Researcher: The target is the protein component of ribonuclease P from Gammaproteobacteria.

Target: MTNTVFPRQVRLLTAGDYRRVFDGADAKAQTKQILILARRNDLGFARLGLIVAKKHAKRAVDRNQIKRIVRESFRHHQTELENFDCVVLSRAGAKDLDKDQLRHMVDQLWTRLRTSHGHRPRSKKSR

Starting binder: MSKRKKEIIDFLWKIYKYLYLEDTEEAKRKFYNALKNKTIEEMLDYVSEKEFDFEPLYNLENE

Predicted complex (target, then binder):
Amino acid sequence: MTNTVFPRQVRLLTAGDYRRVFDGADAKAQTKQILILARRNDLGFARLGLIVAKKHAKRAVDRNQIKRIVRESFRHHQTELENFDCVVLSRAGAKDLDKDQLRHMVDQLWTRLRTSHGHRPRSKKSR
Amino acid sequence: MSKRKKEIIDFLWKIYKYLYLEDTEEAKRKFYNALKNKTIEEMLDYVSEKEFDFEPLYNLENE
């Protein structure tokens, strides 16, 4: 039965999950290289979504390293994030940070996100 | 272009703006022109191939 393998329609439903976070984030934290948006869910656990820009990190190995560091950081903070759907966007410059710099940045962003209370985002603009 | 196609392009443009911090009318026009004659499936494939890795939300404990 081909209908049980979950065709590309599942991707559209998941895009809806991303859209939900973008349209109504409860918490936000960012640097020039990394943006985290979070929206409350009712699942009883935190989820992580990743969007990595390709124009400034064209090699898959570089993008996969960014994803790995973000996933590991998320895993260490997951209990503190509880019922949040978190979307992490990796921008220009993220691949140019060494592993320790990127990990430290992401760890601090989780802390800022958790303590922000979600209603006063401070946007950082590139000027 | 259909209402649904416009909704999908608008959403993809929003991701693009957050990722590249680019919000000029010229950039928007170029982005829309690249997608407007594609089917929705072609739009999603194009963006995933050219612009950004876009993966479903997962609980990492479930692999």

Modeller: All structures and changes in binding here are predictions, not measurements.

Researcher: Binder Y20, in helix 1, rests on target A53, K55 and H56 and hydrogen-bonds to the K54 and K55 backbone. Loop residue Y58 pairs backbones with target L48. What would you expect from Y20->K + Y58->W?

Modeller: Expect weaker binding. The pose shifts, with the tryptophan against target T14, A15 and Y18 and the lysine beside R91. Charge repulsion and lost tyrosine contacts may contribute, but neither mutation is isolated.

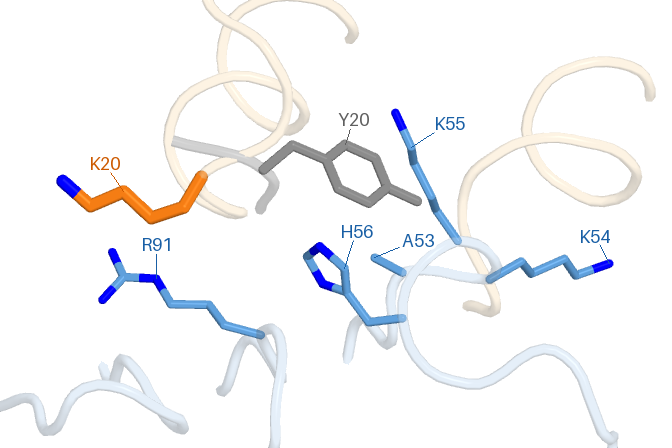
Y20->K near target A53, K54, K55, H56 and R91, with the old side chain gray, the new orange and the target blue. The close-ups each come from a single predicted structure, whose polar contacts are dashed; the text goes by what most predictions agree on, which may be fewer bonds.

Researcher: Binder L21 lies in a loop against target R91. Does L21->H sacrifice binding strength?

Modeller: No, predicted strength is preserved. Histidine only grazes R91, so that contact seems dispensable.

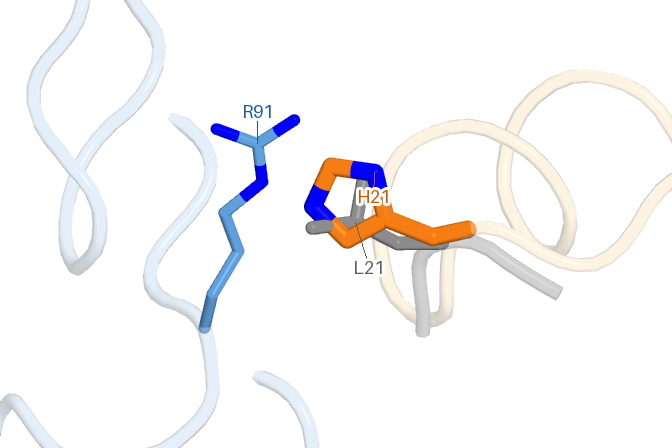
L21->H beside target R91.

Researcher: In helix 1, binder L19 sits against target I51, A53 and L89. What should L19->R do?

Modeller: Weaken predicted binding greatly. The variant has no reliable pose, probably because a long, charged side chain suits this hydrophobic patch poorly.

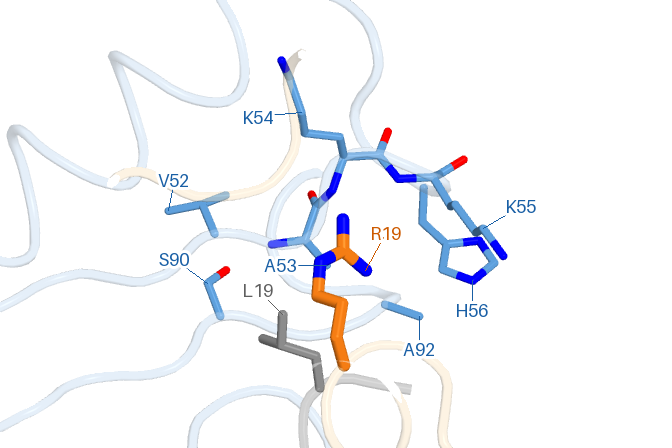
L19->R laid onto the earlier pose, near target V52 through H56, S90 and A92.

Researcher: Binder F11, in helix 1, contacts target Y18, R19 and F22, while E41, in helix 3, forms a salt bridge with target R8. Does F11->N + E41->Q undermine the design?

Modeller: No, it keeps pace in the predictions. Asparagine retains only R19 and glutamine has no steady partner, so neither the ring nor the bridge looks essential.

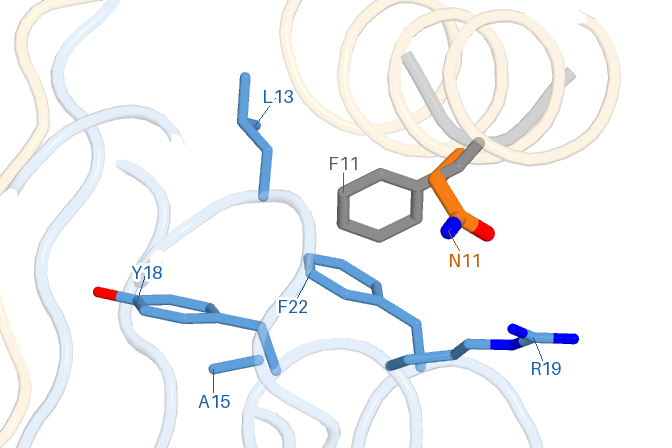
F11->N near target A15, Y18, R19 and F22.

Researcher: Back to binder Y20, against target A53 through H56. True or false: Y20->L would favor binding.

Modeller: False; it is predicted to disfavor binding. Leucine ends up on target R91, the pose shifts, and binder Y16 loses its hydrogen bond to target K55. Tyrosine's ring and hydroxyl probably anchor this loop as leucine cannot.

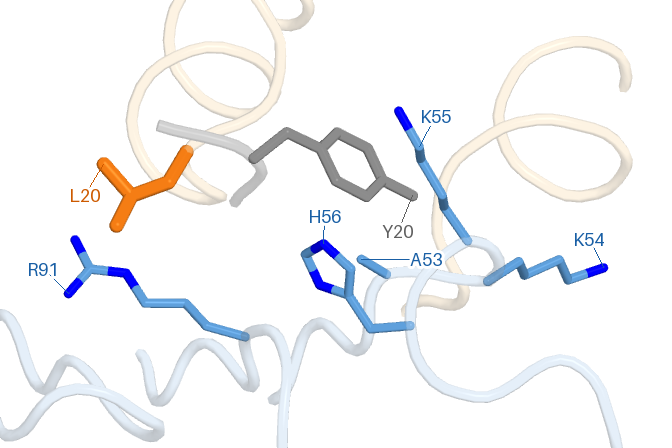
Y20->L near target A53, K54, K55, H56 and R91.

Researcher: In the binder's final loop, P56 brushes target Y18 and L48, and N59 contacts F45. How does P56->G + N59->S look?

Modeller: Promising: predicted binding improves greatly, making this the best design so far. Glycine just grazes target L13 and serine A15, which hardly explains the gain. A more flexible tail may settle better, but neither mutation can take sole credit.

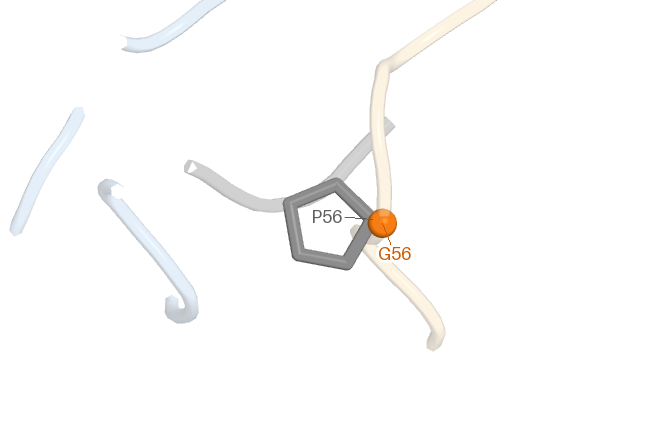
P56->G, with the old binder laid onto the new pose.

Researcher: On that new design, binder Y18 in helix 1 contacts target F22, L35 and L37, and its backbone hydrogen-bonds to R91. Binder L21 also touches R91. What would you expect from Y18->K + L21->G?

Modeller: Expect roughly unchanged binding. Glycine loses its contact, while lysine keeps tyrosine's partners and adds target L89, perhaps using its hydrocarbon stem in place of the ring.

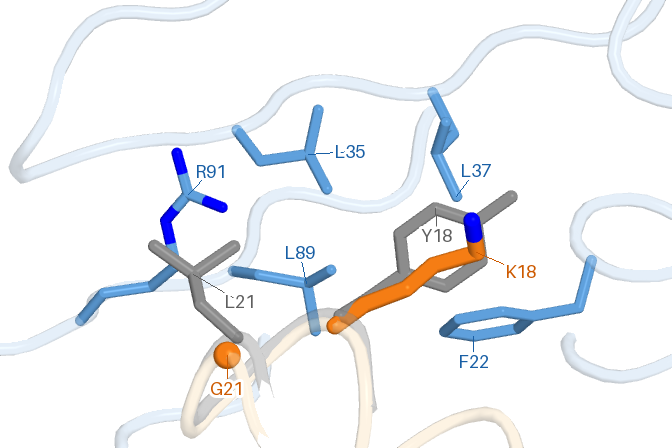
Y18->K + L21->G near target F22, L35, L37, L89 and R91.

Researcher: Does Y18->D, at that same binder position over target F22, L35 and L37, sacrifice strength?

Modeller: No, modelled strength holds. Aspartate keeps only L35 and the backbone bond to R91, suggesting that the ring adds little.

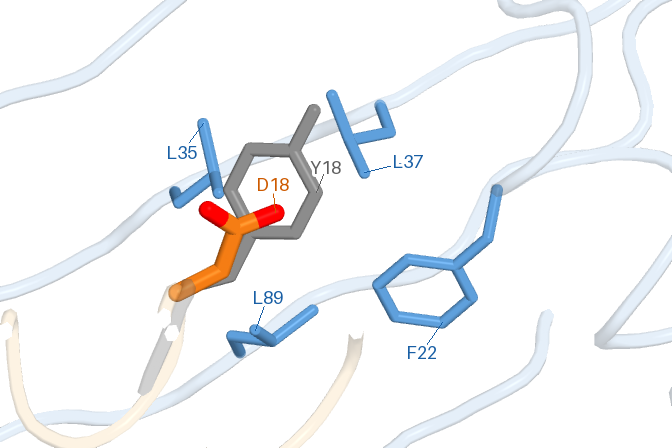
Y18->D near target F22, L35, L37 and L89.

Researcher: In the binder's tail, E55 touches target F6, hydrogen-bonds through backbone to Y18 and L50, and forms salt bridges with K67 and R71. Binder N62 touches target T14. What should E55->D + N62->K do?

Modeller: Probably nothing to predicted binding. The shorter acid retains the L50 pairing and R71 bridge, which may suffice, and lysine finds no steady partner.

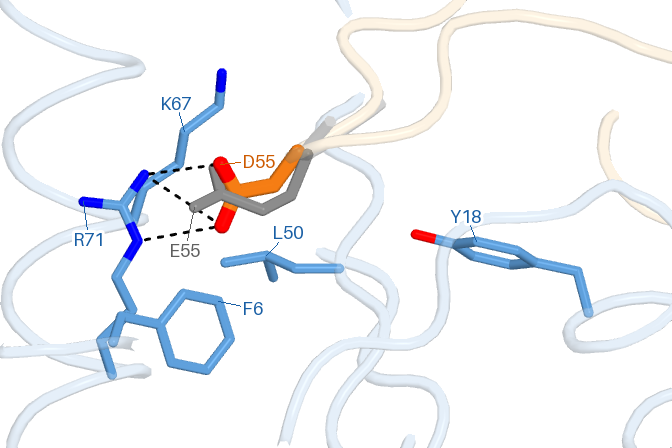
E55->D near target F6, Y18, L50, K67 and R71.

Researcher: Binder F11 lies on target Y18, R19 and F22, and tail residue L57 on T14. Does F11->M + L57->Y undermine the best design so far?

Modeller: Yes, severely, in the predictions. Methionine contacts target A15, Y18 and R19, and tyrosine L13, T14 and Y18. These contacts don't explain the drop. Position 11's earlier tolerance of asparagine casts suspicion on the bulky tyrosine, without proving it responsible.

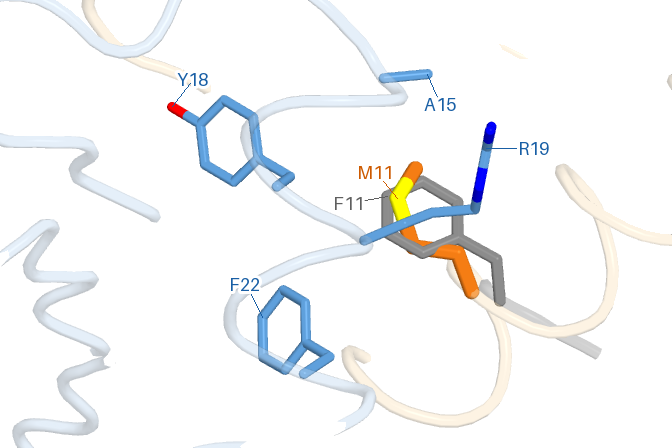
F11->M near target A15, Y18, R19 and F22.

Researcher: Binder I15, in helix 1, nestles against target F22 and I51. True or false: I15->Y would favor binding.

Modeller: False; predicted binding weakens. Tyrosine keeps both partners and hydrogen-bonds to target R19's backbone, but binder F11, Y18 and Y20 each lose a contact. The larger ring may nudge the helix out of place.

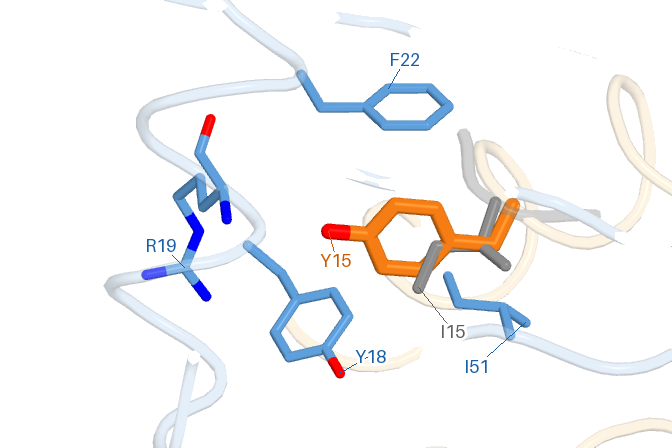
I15->Y near target Y18, R19, F22 and I51.

Researcher: In the binder's strand, D53 pairs backbones with target V52, touches K54, and forms salt bridges with R63 and K67. How does D53->E look?

Modeller: Promising: computed binding improves, and this becomes the best design so far. The pairing and both bridges persist. Glutamate's extra carbon may reach those positive groups more comfortably, though the contacts don't settle it.

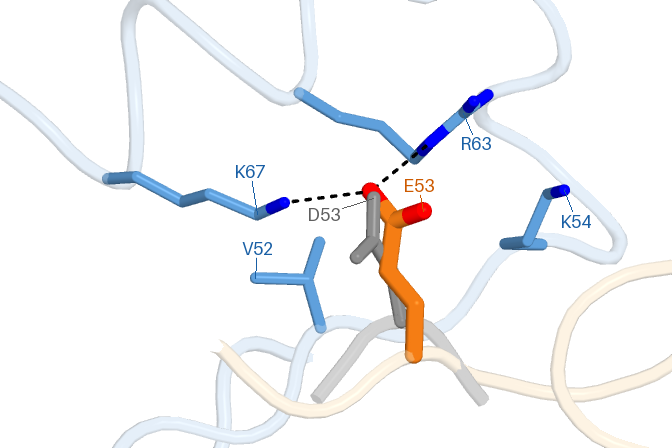
D53->E near target V52, K54, R63 and K67.

Researcher: Just before it, binder E51 pairs backbones with target K54, and strand residue F52 rests on I51. What would you expect from E51->R + F52->D?

Modeller: Expect much weaker binding. Arginine has no steady contact, aspartate only skims target K67, and binder Y16 lets go of target K55. Losing both hydrophobic packing and backbone pairing could loosen the strand, though either mutation might be responsible.

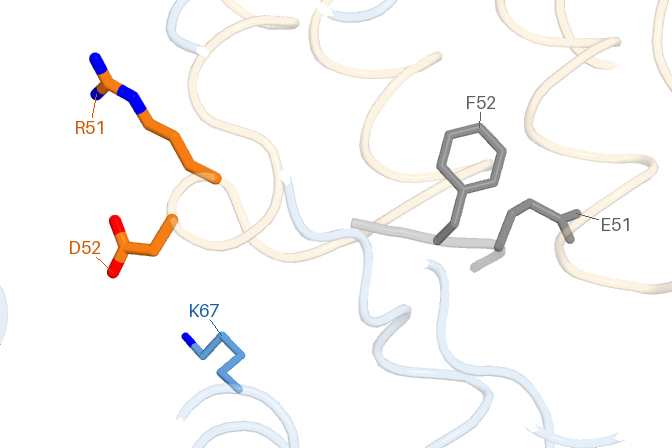
E51->R + F52->D near target K67, with the old binder laid onto the new pose.

Researcher: Binder Y18 still covers target F22, L35 and L37. Does Y18->V sacrifice strength?

Modeller: No, predicted strength is maintained. Valine keeps L35 and the backbone bond to R91, again suggesting that side-chain size matters little here.

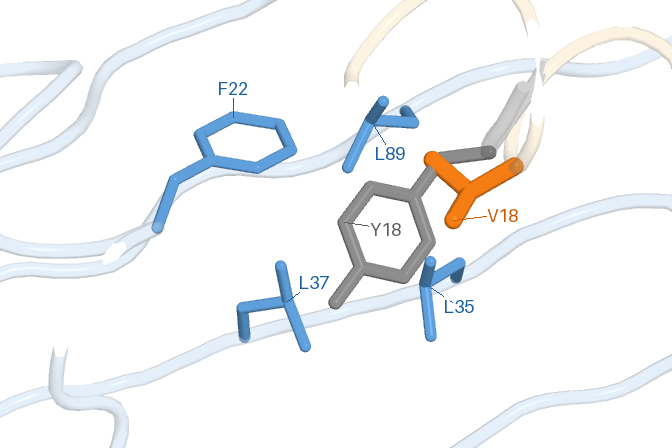
Y18->V near target F22, L35, L37 and L89.

Researcher: Take that same tyrosine together with binder E55, which pairs backbones with target L50 and bridges to R71. What should Y18->S + E55->R do?

Modeller: Leave predicted binding about the same. Serine keeps only the backbone bond to target R91, and arginine sits near the like charges of R8 and R11. New contacts from binder F54 and G56 to target A15 may compensate.

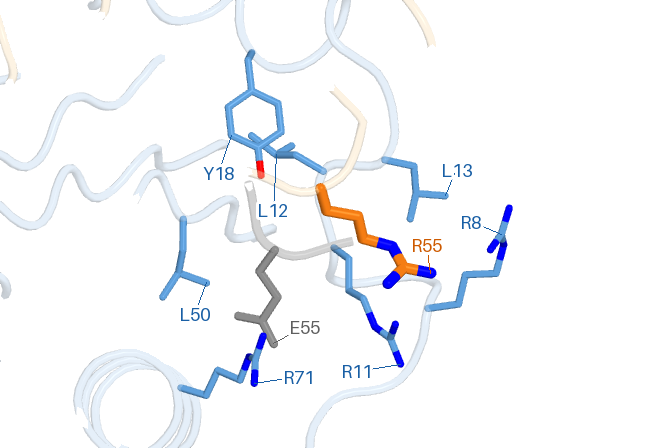
E55->R near target R8, R11, Y18, L50 and R71.

Researcher: Binder E51 meets target K54 backbone to backbone. Does E51->L undermine the best design so far?

Modeller: No, it is predicted to keep pace. Leucine maintains that pairing and adds one with target K55, so the acid seems unnecessary.

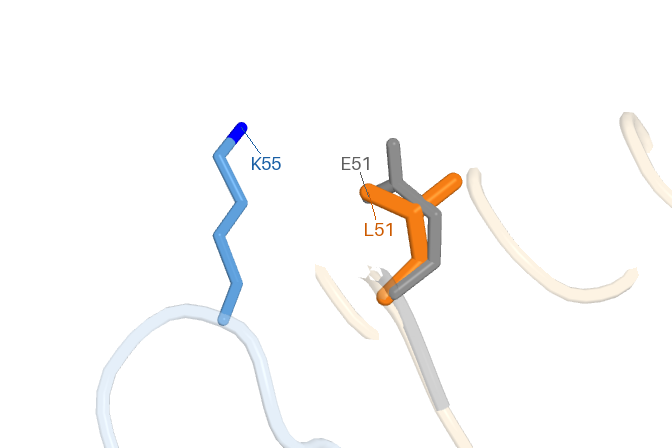
E51->L beside target K55.

Researcher: Which design comes out best, and what does this target want?

Modeller: The best carries P56->G + N59->S + D53->E. It is predicted to bind far better than the start, with a confidently modelled interface.

Final binder: MSKRKKEIIDFLWKIYKYLYLEDTEEAKRKFYNALKNKTIEEMLDYVSEKEFEFEGLYSLENE

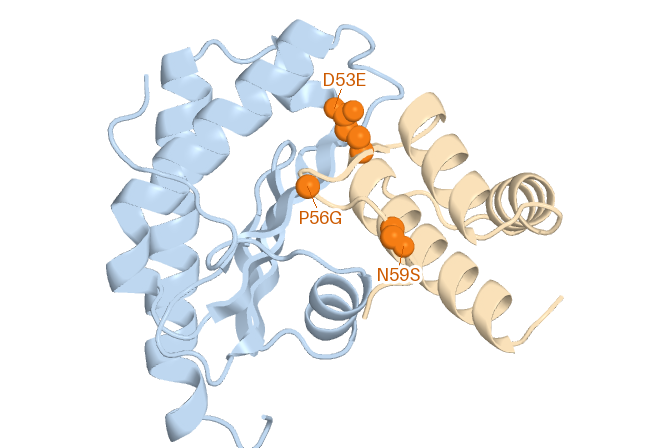
The final complex, with the target pale blue, the binder pale orange and the changed side chains as orange spheres.

Modeller: The predictions favor a helix and a short strand sharing the target's hydrophobic surface. In the binder's helix, they favor compact I15 against target F22 and I51, nonpolar L19 against A53 and L89, and tyrosine at 20 to hold the K54 and K55 backbone.

The binder's strand does best with glutamate at 53, pairing with target V52 and bridging to R63 and K67. Keeping binder F52 on target I51 looks prudent, and the tail benefits from G56 and S59 together. Binder positions 18, 21 and 55 tolerate varied side chains, and 51 accepts leucine.

The predictions argue against a large ring at binder position 15, arginine at 19, leucine at 20, and the pairs Y20->K + Y58->W, F11->M + L57->Y and E51->R + F52->D.